Mutational analysis of a nanobody against an SMI1/KNR4 family protein

The target is a bacterial protein of the SMI1/KNR4 family, or possibly one domain of it. Its modelled binding site spans helices, strands and loops, and consists of a hydrophobic patch bordered by charged residues.

Target sequence: MFKLRSISPNFFDKCIERKVEIKRFDKLPKLDNTYLLFLTKYQEIEVIPDIFLFGYETALNENKYLECNYAEISRYFWNIGRTGQGDEWFLSKIDNIIFYYDHDAGEYTRAGFKTLEINFSQFIQLALLCQDLEHLLDEGRGLADDIKNIFVNSVNSISCNLFNAYPFKYF

Starting nanobody sequence: QVQLQESGGGLVQAGGSLRLSCKASGITVEDYRMTWYRQAPGKERELVALIFGEDFTLTVDSVKGRFTISRDNVQNTVYLEMNNLKPEDTAVYYCNAYDSDLNRHYWGQGTQVTVSS

Backbone model:
């Protein structure tokens, strides 16, 4: 229950391949190789409602908007997806760490960014654990304290304090 | 070998100020995401502020407007300027450098900050 999984078989097997793979990367900044593999070979995917990853065309369009309208933010961040509430996930162009933007802070300011302090592969591991928990909840199983503790421990085994840093609490 | 040495902690009255320093060797602070964390007794370590790239900084909401992170690339040192200190700021403060190529964190030994009422 709540086992960490490598993303190579456990995430990519869930993805639908693009009809035509993107082979020219001239429109993309240097980013995390695992994210670029996803972006260029696979279609958009909703791993869970709060972690929706854009496909190539949407990612380009969202990041062109950011570059044109918020260049100081675009210098540091690449928008990789959205939450179910319209907030957004970003990859740092500097060190490939995942950031979250909370639009309650207004239109793109530095103050609205928060970090999970994890890379893209760890972010996917987190998303898969959250998916497992959502499947338990959909089966109508209550969350006993021991199940909650197993989930928290599994999330925090990805990165210290990650359960607290993730903005969407199941309990 | 990477070493981070914090200094500048101590006892201060509420409303007071302290400046923490993190002197680095074995890395160039400009090339790394540098972060201040704190850990109060019985609590988990929490992020306070970070700096990376040319000029990106972030501070958490609980200290926004009171704490400022900065960096001196000539001295290879990161600072945390703490103003209007409150008893709830009492903690051990740690400097951290993140190496994204190795997915590795380097930690200092910490410096105690104690804010009396």
């Amino acid at each position: 229950m709540f086992k960490l999984r490598s993303i190579s078989p456990n995430f990519f097997d869930k993805c639908i391949e693009r009809k035509v793979e993107i082979k020219r990367f001239d429109k993309l900044p240097k980013l995390d190789n695992t994210y670029l593999l996803f972006l260029t070979k696979y279609q958009e995917i909703e791993v869970i409602p709060d972690i929706f990853l854009f496909g190539y065309e949407t990612a380009l369009n969202e990041n062109k908007y950011l570059e044109c309208n918020y260049a100081e933010i675009s210098r540091y961040f690449w928008n990789i997806g959205r939450t179910g509430q319209g907030d957004e996930w970003f990859l740092s162009k500097i060190d490939n760490i995942i950031f979250y933007y909370d639009h309650d802070a207004g239109e793109y300011t530095r103050a609205g960014f928060k970090t999970l302090e994890i890379n893209f592969s760890q972010f996917i591991q987190l998303a898969l654990l959250c998916q497992d928990l959502e499947h338990l909840l959909d089966e109508g199983r209550g969350l006993a304290d021991d199940i909650k503790n197993i989930f928290v421990n599994s999330v925090n085994s990805i990165s210290c304090n990650l359960f607290n840093a993730y903005p969407f609490k199941y309990f | 070998q990477v070493q981070l040495q914090e200094s500048g902690g101590g006892l201060v009255q509420a409303g007071g100020s302290l400046r923490l320093s993190c002197k680095a060797s074995g890395i160039t602070v400009e090339d790394y995401r540098m972060t201040w964390y704190r850990q109060a007794p019985g609590k988990e370590r929490e992020l306070v502020a970070l700096i990376f790239g040319e000029d990106f900084t972030l501070t958490v909401d609980s200290v926004k407007g009171r704490f400022t992170i900065s960096r001196d690339n000539v001295q290879n040192t990161v600072y945390l300027e703490m103003n209007n200190l409150k008893p709830e700021d009492t903690a051990v403060y740690y400097c951290n450098a993140y190496d994204s190529d190795l997915n590795r964190h380097y930690w200092g030994q910490g410096t105690q900050v104690t804010v009396s009422s």

Numbering is sequential along each chain and follows no antibody scheme. Initially, the binder's CDR2 residues Phe52, Phe56 and Leu58 cover target Tyr76, Phe77, Ile94, Phe99 and Phe113. Binder Glu54 and Asp55 face a basic edge formed by target Arg75 and Arg110, while binder Arg33 pairs with target Asp95 and Glu117.

All structures and effects come from computed predictions of the interface, not from measurement. Each round mutates the running best, initially the starting design, and is judged against it.

1. The predicted effect of Phe52→Val on affinity is strongly detrimental. The original CDR2 ring lies against target Tyr76, Phe77, Ile94 and Phe99, whereas the variant cannot be placed reliably. Valine is probably too short to fill this hydrophobic space.

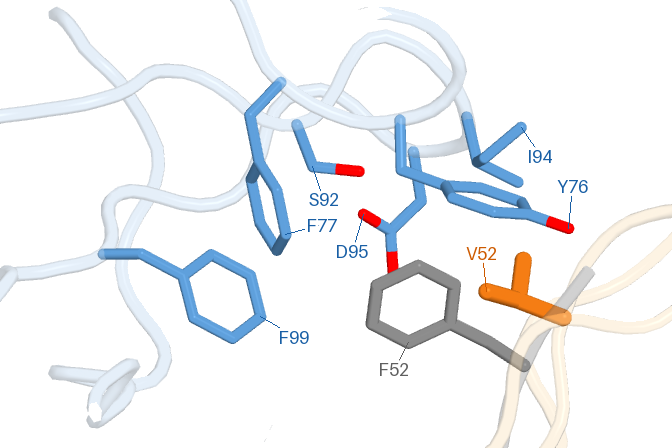
Phe52→Val, with the old side chain in gray, the new one in orange, and target residues including Tyr76, Phe77, Ile94 and Phe99 in blue. In every panel, a dashed line is a polar contact in that particular model; some don't hold up in repeat predictions, and the text doesn't count them.

2. Variant Leu58→Arg has a far lower computed affinity than the running best. The CDR2 leucine rests on target Phe99 and Phe113, and no dependable complex emerges with arginine. A long, charged side chain presumably suits this aromatic surface poorly.

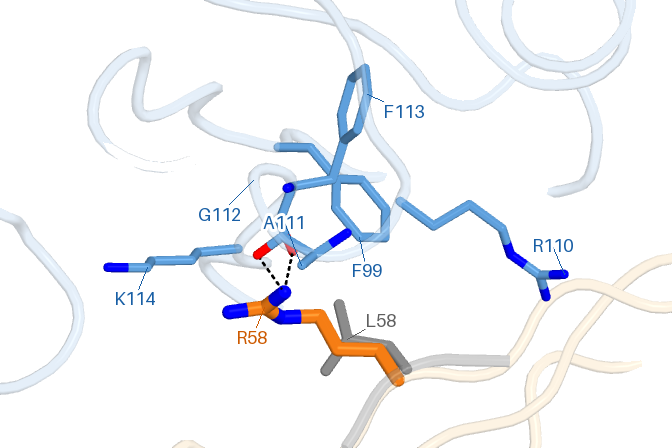
Leu58→Arg, with target Phe99, Arg110, Phe113 and Lys114.

3. The modelled binding outcome for Phe52→Met is a gain, and the mutation is carried forward. Methionine retains contact with target Phe77, Ile94 and Phe99, though not Tyr76. Binder Phe56 gains a backbone hydrogen bond to that tyrosine, while binder Arg33 loses its salt bridge to target Glu117. A flexible hydrophobic side chain may let CDR2 settle more comfortably.

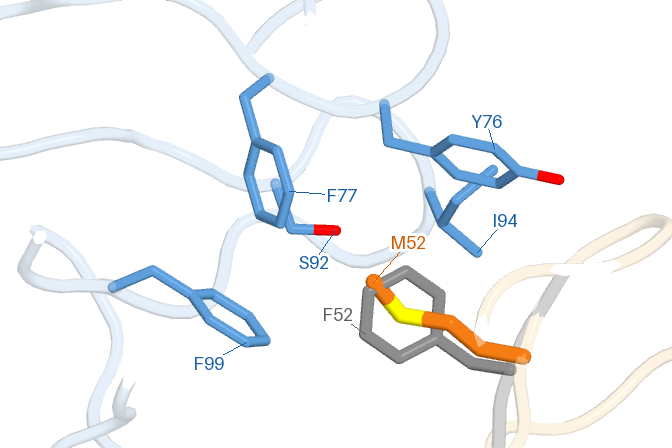
Phe52→Met among target Tyr76, Phe77, Ile94 and Phe99.

4. For this binder, Asp101→Glu is predicted to be roughly neutral and is not retained. Neither acid makes lasting contact with the target from this CDR3 position, which probably explains the indifference.

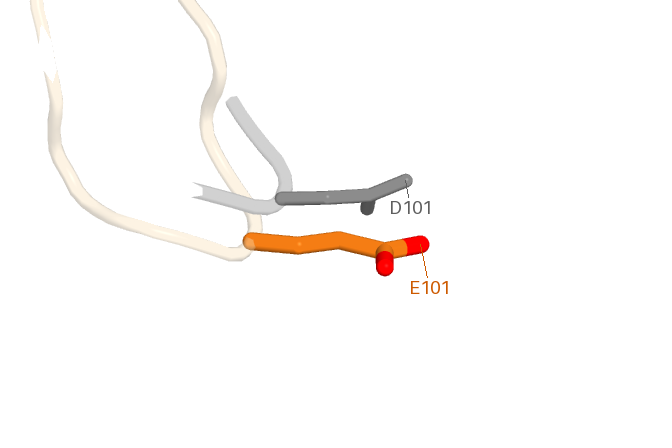
Asp101→Glu, with no target residue near enough to draw.

5. The Met52→Trp variant is expected to engage the target far less strongly than the running best. Methionine's fit against target Phe77, Ile94 and Phe99 gives way to an uncertain binding mode. The rigid indole is likely too bulky here.

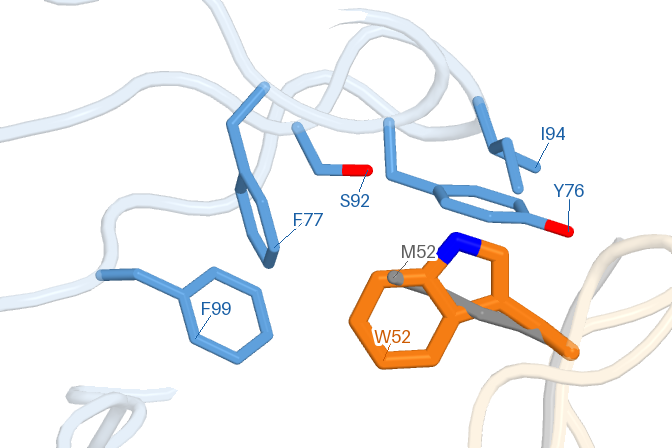
Met52→Trp among target Tyr76, Phe77, Ile94 and Phe99.

6. Introduced together, Leu50→Phe, Tyr98→Ile and Ser100→Thr are a major setback for predicted binding. In CDR2, Phe50 reaches target Phe99, where leucine only grazed Thr115. In CDR3, Ile98 loses tyrosine's packing against target Asp95 and Ile97, and Thr100 merely brushes Asp95, on which serine rested. Binder Arg33 regains its bridge to target Glu117, but binder Asp55, Phe56 and Leu58 all lose contacts. No single mutation can be blamed.

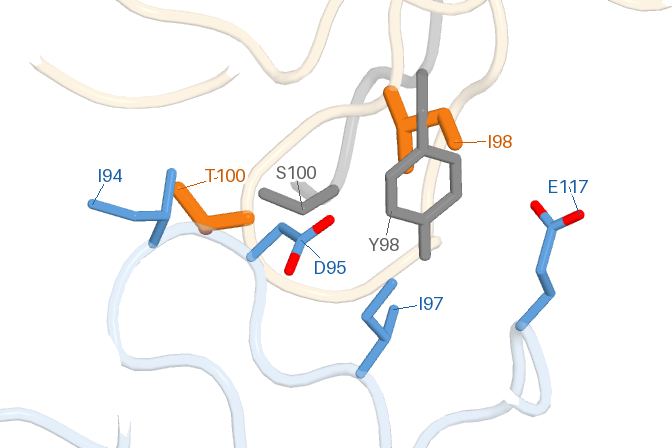
Ser100→Thr and Tyr98→Ile, with target Ile94, Asp95, Ile97 and Glu117.

7. The joint effect of Arg33→Lys, Phe56→Trp and Tyr98→Arg on computed affinity is severely detrimental. Lys33 in CDR1 pairs with target Glu117 as well as Asp95, and Trp56 extends to target Ile73 and Phe113. However, Arg98 loses tyrosine's contact with target Asp95, and other losses include the bridge from binder Asp55 to target Arg75. The new contacts may come at the expense of the surrounding fit.

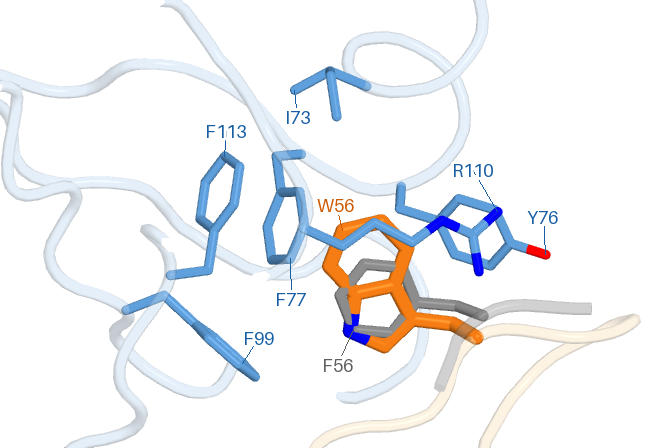
Phe56→Trp, with target Ile73, Tyr76, Phe77, Arg110 and Phe113.

8. The CDR3 variant combining Ser100→Ala, Arg104→Thr and His105→Arg has higher predicted affinity and becomes the running best. Alanine sits against target Asp95 as serine did, and position 104 still makes no steady contact. Arg105, unlike histidine, forms a salt bridge with target Glu117, and binder Arg33 recovers its own. Better charge pairing is a plausible cause, although this round does not isolate it.

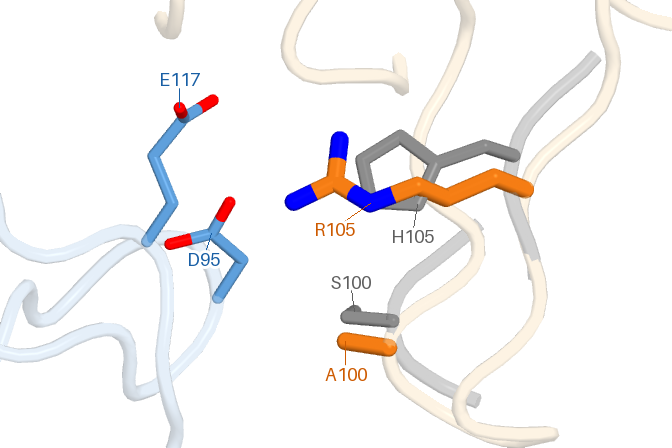
Ser100→Ala and His105→Arg, with target Asp95 and Glu117.

9. The modelled outcome for Asp55→Trp is a loss of affinity. The CDR2 aspartate forms salt bridges with target Arg75 and Arg110 and a side-chain hydrogen bond with Tyr76. Tryptophan keeps this position's backbone hydrogen bonds and leans on target Glu72, Tyr76 and Arg110, which apparently cannot replace the carboxylate.

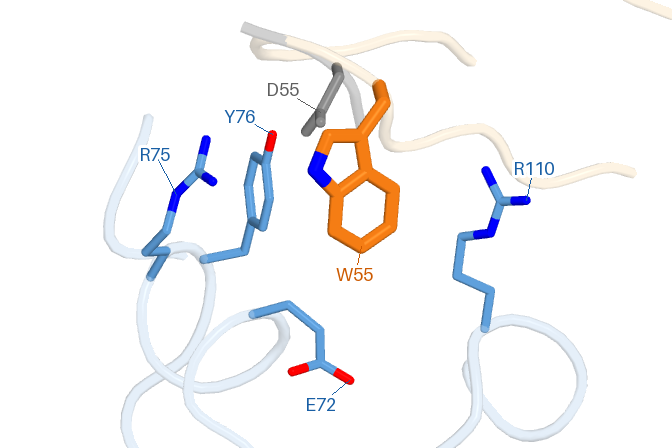
Asp55→Trp, with target Glu72, Arg75, Tyr76 and Arg110.

10. For this binder, Ala100→Pro leaves expected binding about the same, so alanine stays. Both residues touch target Asp95, suggesting that CDR3 accommodates proline's constrained backbone here.

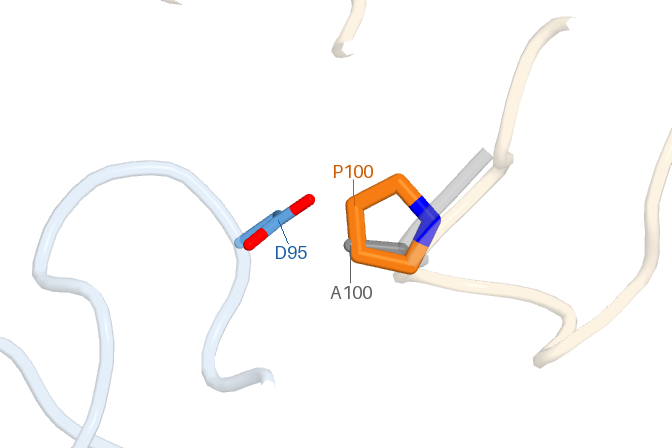
Ala100→Pro beside target Asp95.

11. The variant with Glu54→Asp, Phe56→Asp and Asn103→Val is predicted to engage the target much less strongly, and has no credible bound arrangement. Previously, Glu54 paired with target Arg75, Phe56 lay against target Tyr76, Phe77 and Arg110, and Asn103 in CDR3 skimmed target Asn119. Replacing a packed ring with a charge is a likely cost, but the contributions cannot be separated.

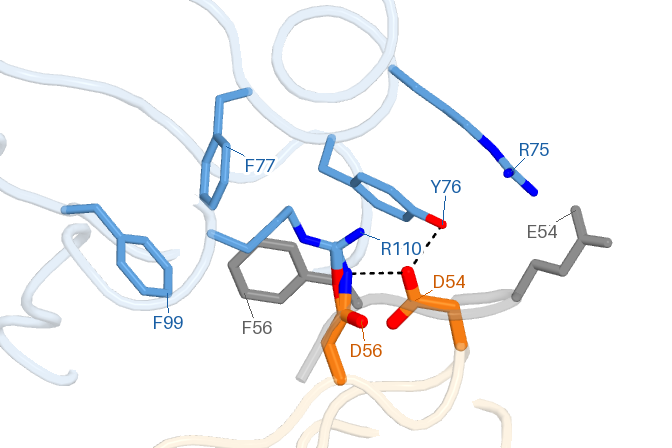
Phe56→Asp and Glu54→Asp, with target Arg75, Tyr76, Phe77 and Arg110.

12. Introduced alone, the reversion Ala100→Ser is essentially neutral for computed binding and is not adopted. Serine keeps the contact with target Asp95, and binder framework Glu44 now meets target Asn161. The gain in round 8 therefore probably owes more to Thr104, Arg105 or both.

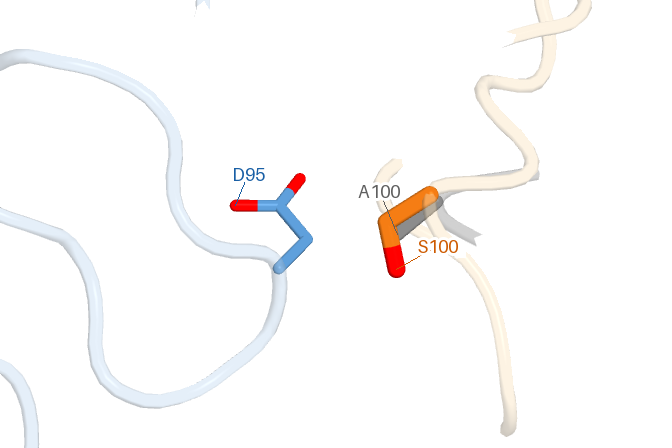
Ala100→Ser beside target Asp95.

13. The effect of Phe56→Leu, Leu58→Phe and Ala100→Gly on predicted affinity is strongly detrimental. The original residues contact the target's aromatic patch and Asp95, while the variant's placement is too uncertain to assign contacts. Reshaped CDR2 packing or a looser CDR3 could contribute.

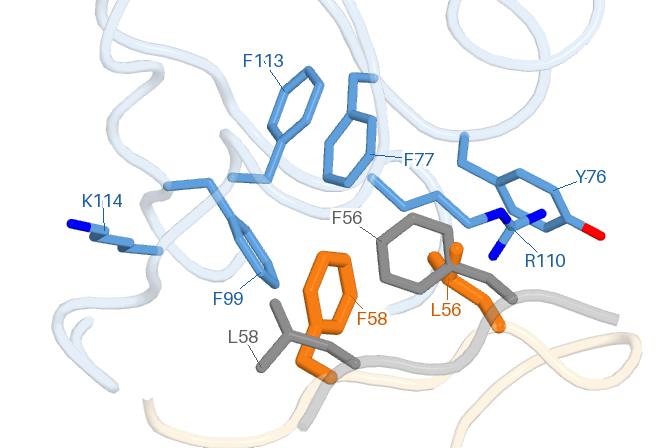
Phe56→Leu and Leu58→Phe, with target Tyr76, Phe77, Phe99 and Phe113.

14. Variant Met52→Asn has far lower modelled affinity than the running best and yields no trustworthy complex. A short polar amide is presumably a poor substitute for methionine against target Phe77, Ile94 and Phe99.

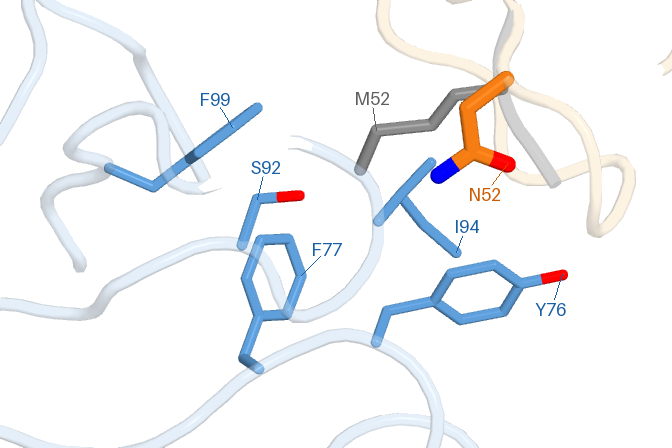
Met52→Asn laid onto the earlier design's pose, with target Tyr76, Phe77, Ile94 and Phe99.

15. The predicted binding outcome for Leu58→Phe alone is a large loss. The ring keeps leucine's contact with target Phe113 but not Phe99, and binder Lys64 loses a hydrogen bond to the backbone of target Ala111. Shape seems to matter as well as hydrophobicity, and this mutation could suffice to explain round 13.

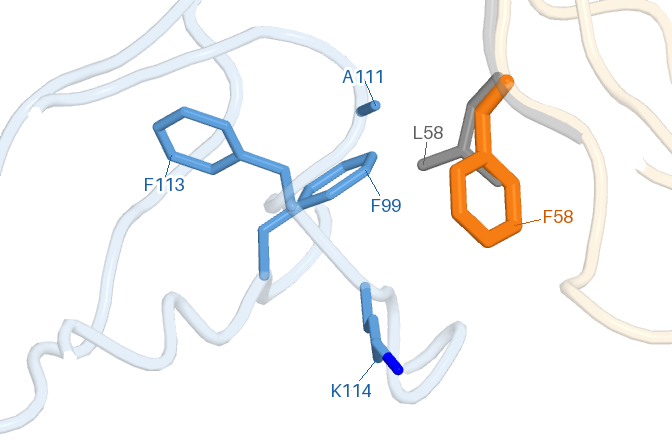
Leu58→Phe, with target Phe99, Ala111, Phe113 and Lys114.

16. For this binder, Glu54→Tyr is expected to hinder binding. The backbone hydrogen bond to target Tyr76 survives, but the salt bridge to Arg75 disappears, as does the bond from binder Lys64 to target Ala111. The missing negative charge is the likeliest cause.

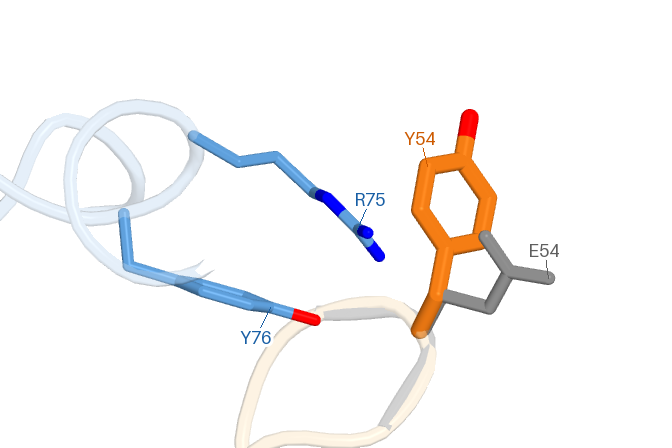
Glu54→Tyr beside target Arg75 and Tyr76.

17. The Asp55→Tyr variant is computed to engage the target less strongly than the running best. Only the backbone hydrogen bonds to target Tyr76 and Arg110 remain at this position. As with tryptophan, giving up the salt bridges appears costly.

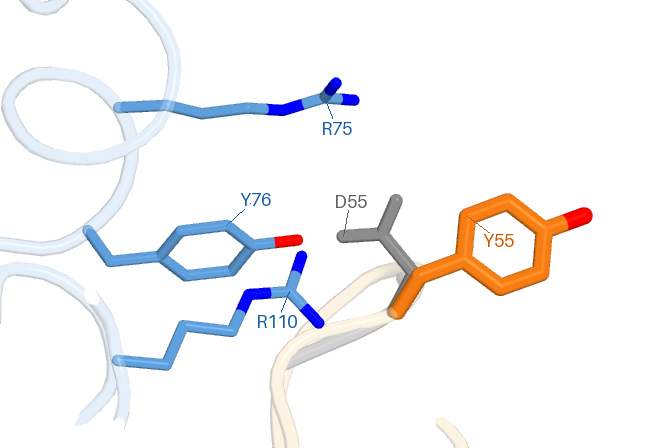
Asp55→Tyr, with target Arg75, Tyr76 and Arg110.

18. Introduced into CDR1, Tyr32→Arg is an improvement for predicted binding and is kept. Neither residue contacts the target steadily. Elsewhere, binder Arg33, Leu50 and Met52 gain packing with target Phe99, Thr115 and Ser92, respectively, while binder Tyr37, Leu58 and Lys64 lose contacts. These shifts do not clearly explain the gain, which may be indirect.

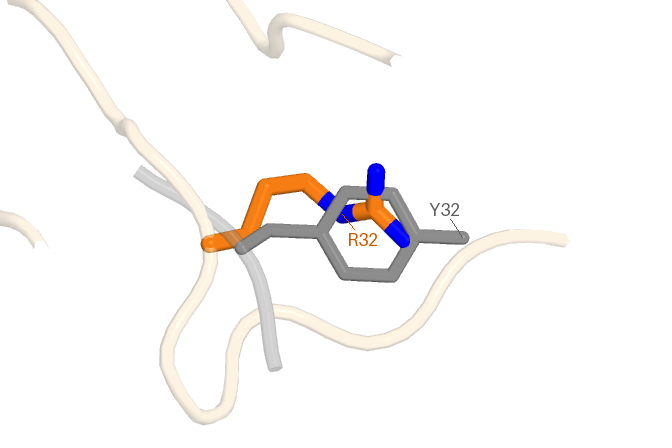
Tyr32→Arg, with no target residue near enough to draw.

The best design overall carries Tyr32→Arg, Phe52→Met, Ser100→Ala, Arg104→Thr and His105→Arg. It is predicted to bind far better than the starting nanobody, and its interface is modelled with confidence.

Final sequence: QVQLQESGGGLVQAGGSLRLSCKASGITVEDRRMTWYRQAPGKERELVALIMGEDFTLTVDSVKGRFTISRDNVQNTVYLEMNNLKPEDTAVYYCNAYDADLNTRYWGQGTQVTVSS

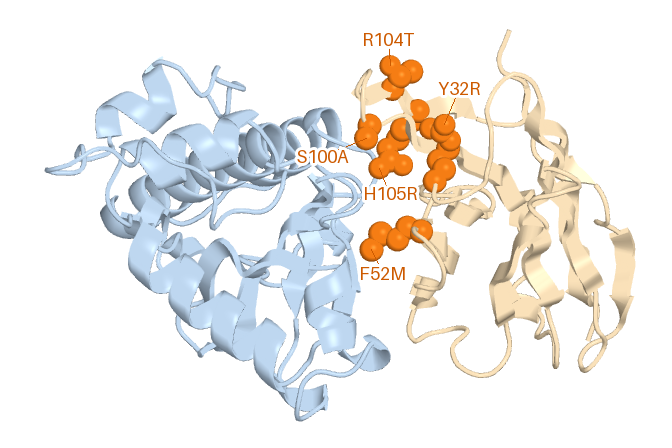
The final complex, with the target in pale blue, the binder in pale orange and side chains that differ from the start as orange spheres.

Against this target, the predictions favor a closely fitted hydrophobic CDR2 flanked by complementary charges. Binder position 52, facing target Phe77, Ile94 and Phe99, does best with methionine, followed by phenylalanine. Leu58 is preferred to arginine or phenylalanine, although its contacts fade in the final model. Phe56 seems worth keeping, but it was only replaced alongside other residues.

At the edges, the predictions favor acidic binder Glu54 and Asp55 opposite the target's Arg75 and Arg110 patch, and basic binder Arg33 and Arg105 opposite its Asp95 and Glu117 patch, with binder Tyr98 on target Asp95 and Ile97. Support for positions 33, 98 and 105 comes only from combined mutations. Binder Arg32 is favored without steady contact, while position 100 accepts alanine, serine or proline and position 101 either acid. The changes to avoid are short, polar or oversized side chains at 52, charge or extra bulk at 58, and aromatic rings in place of the CDR2 acids.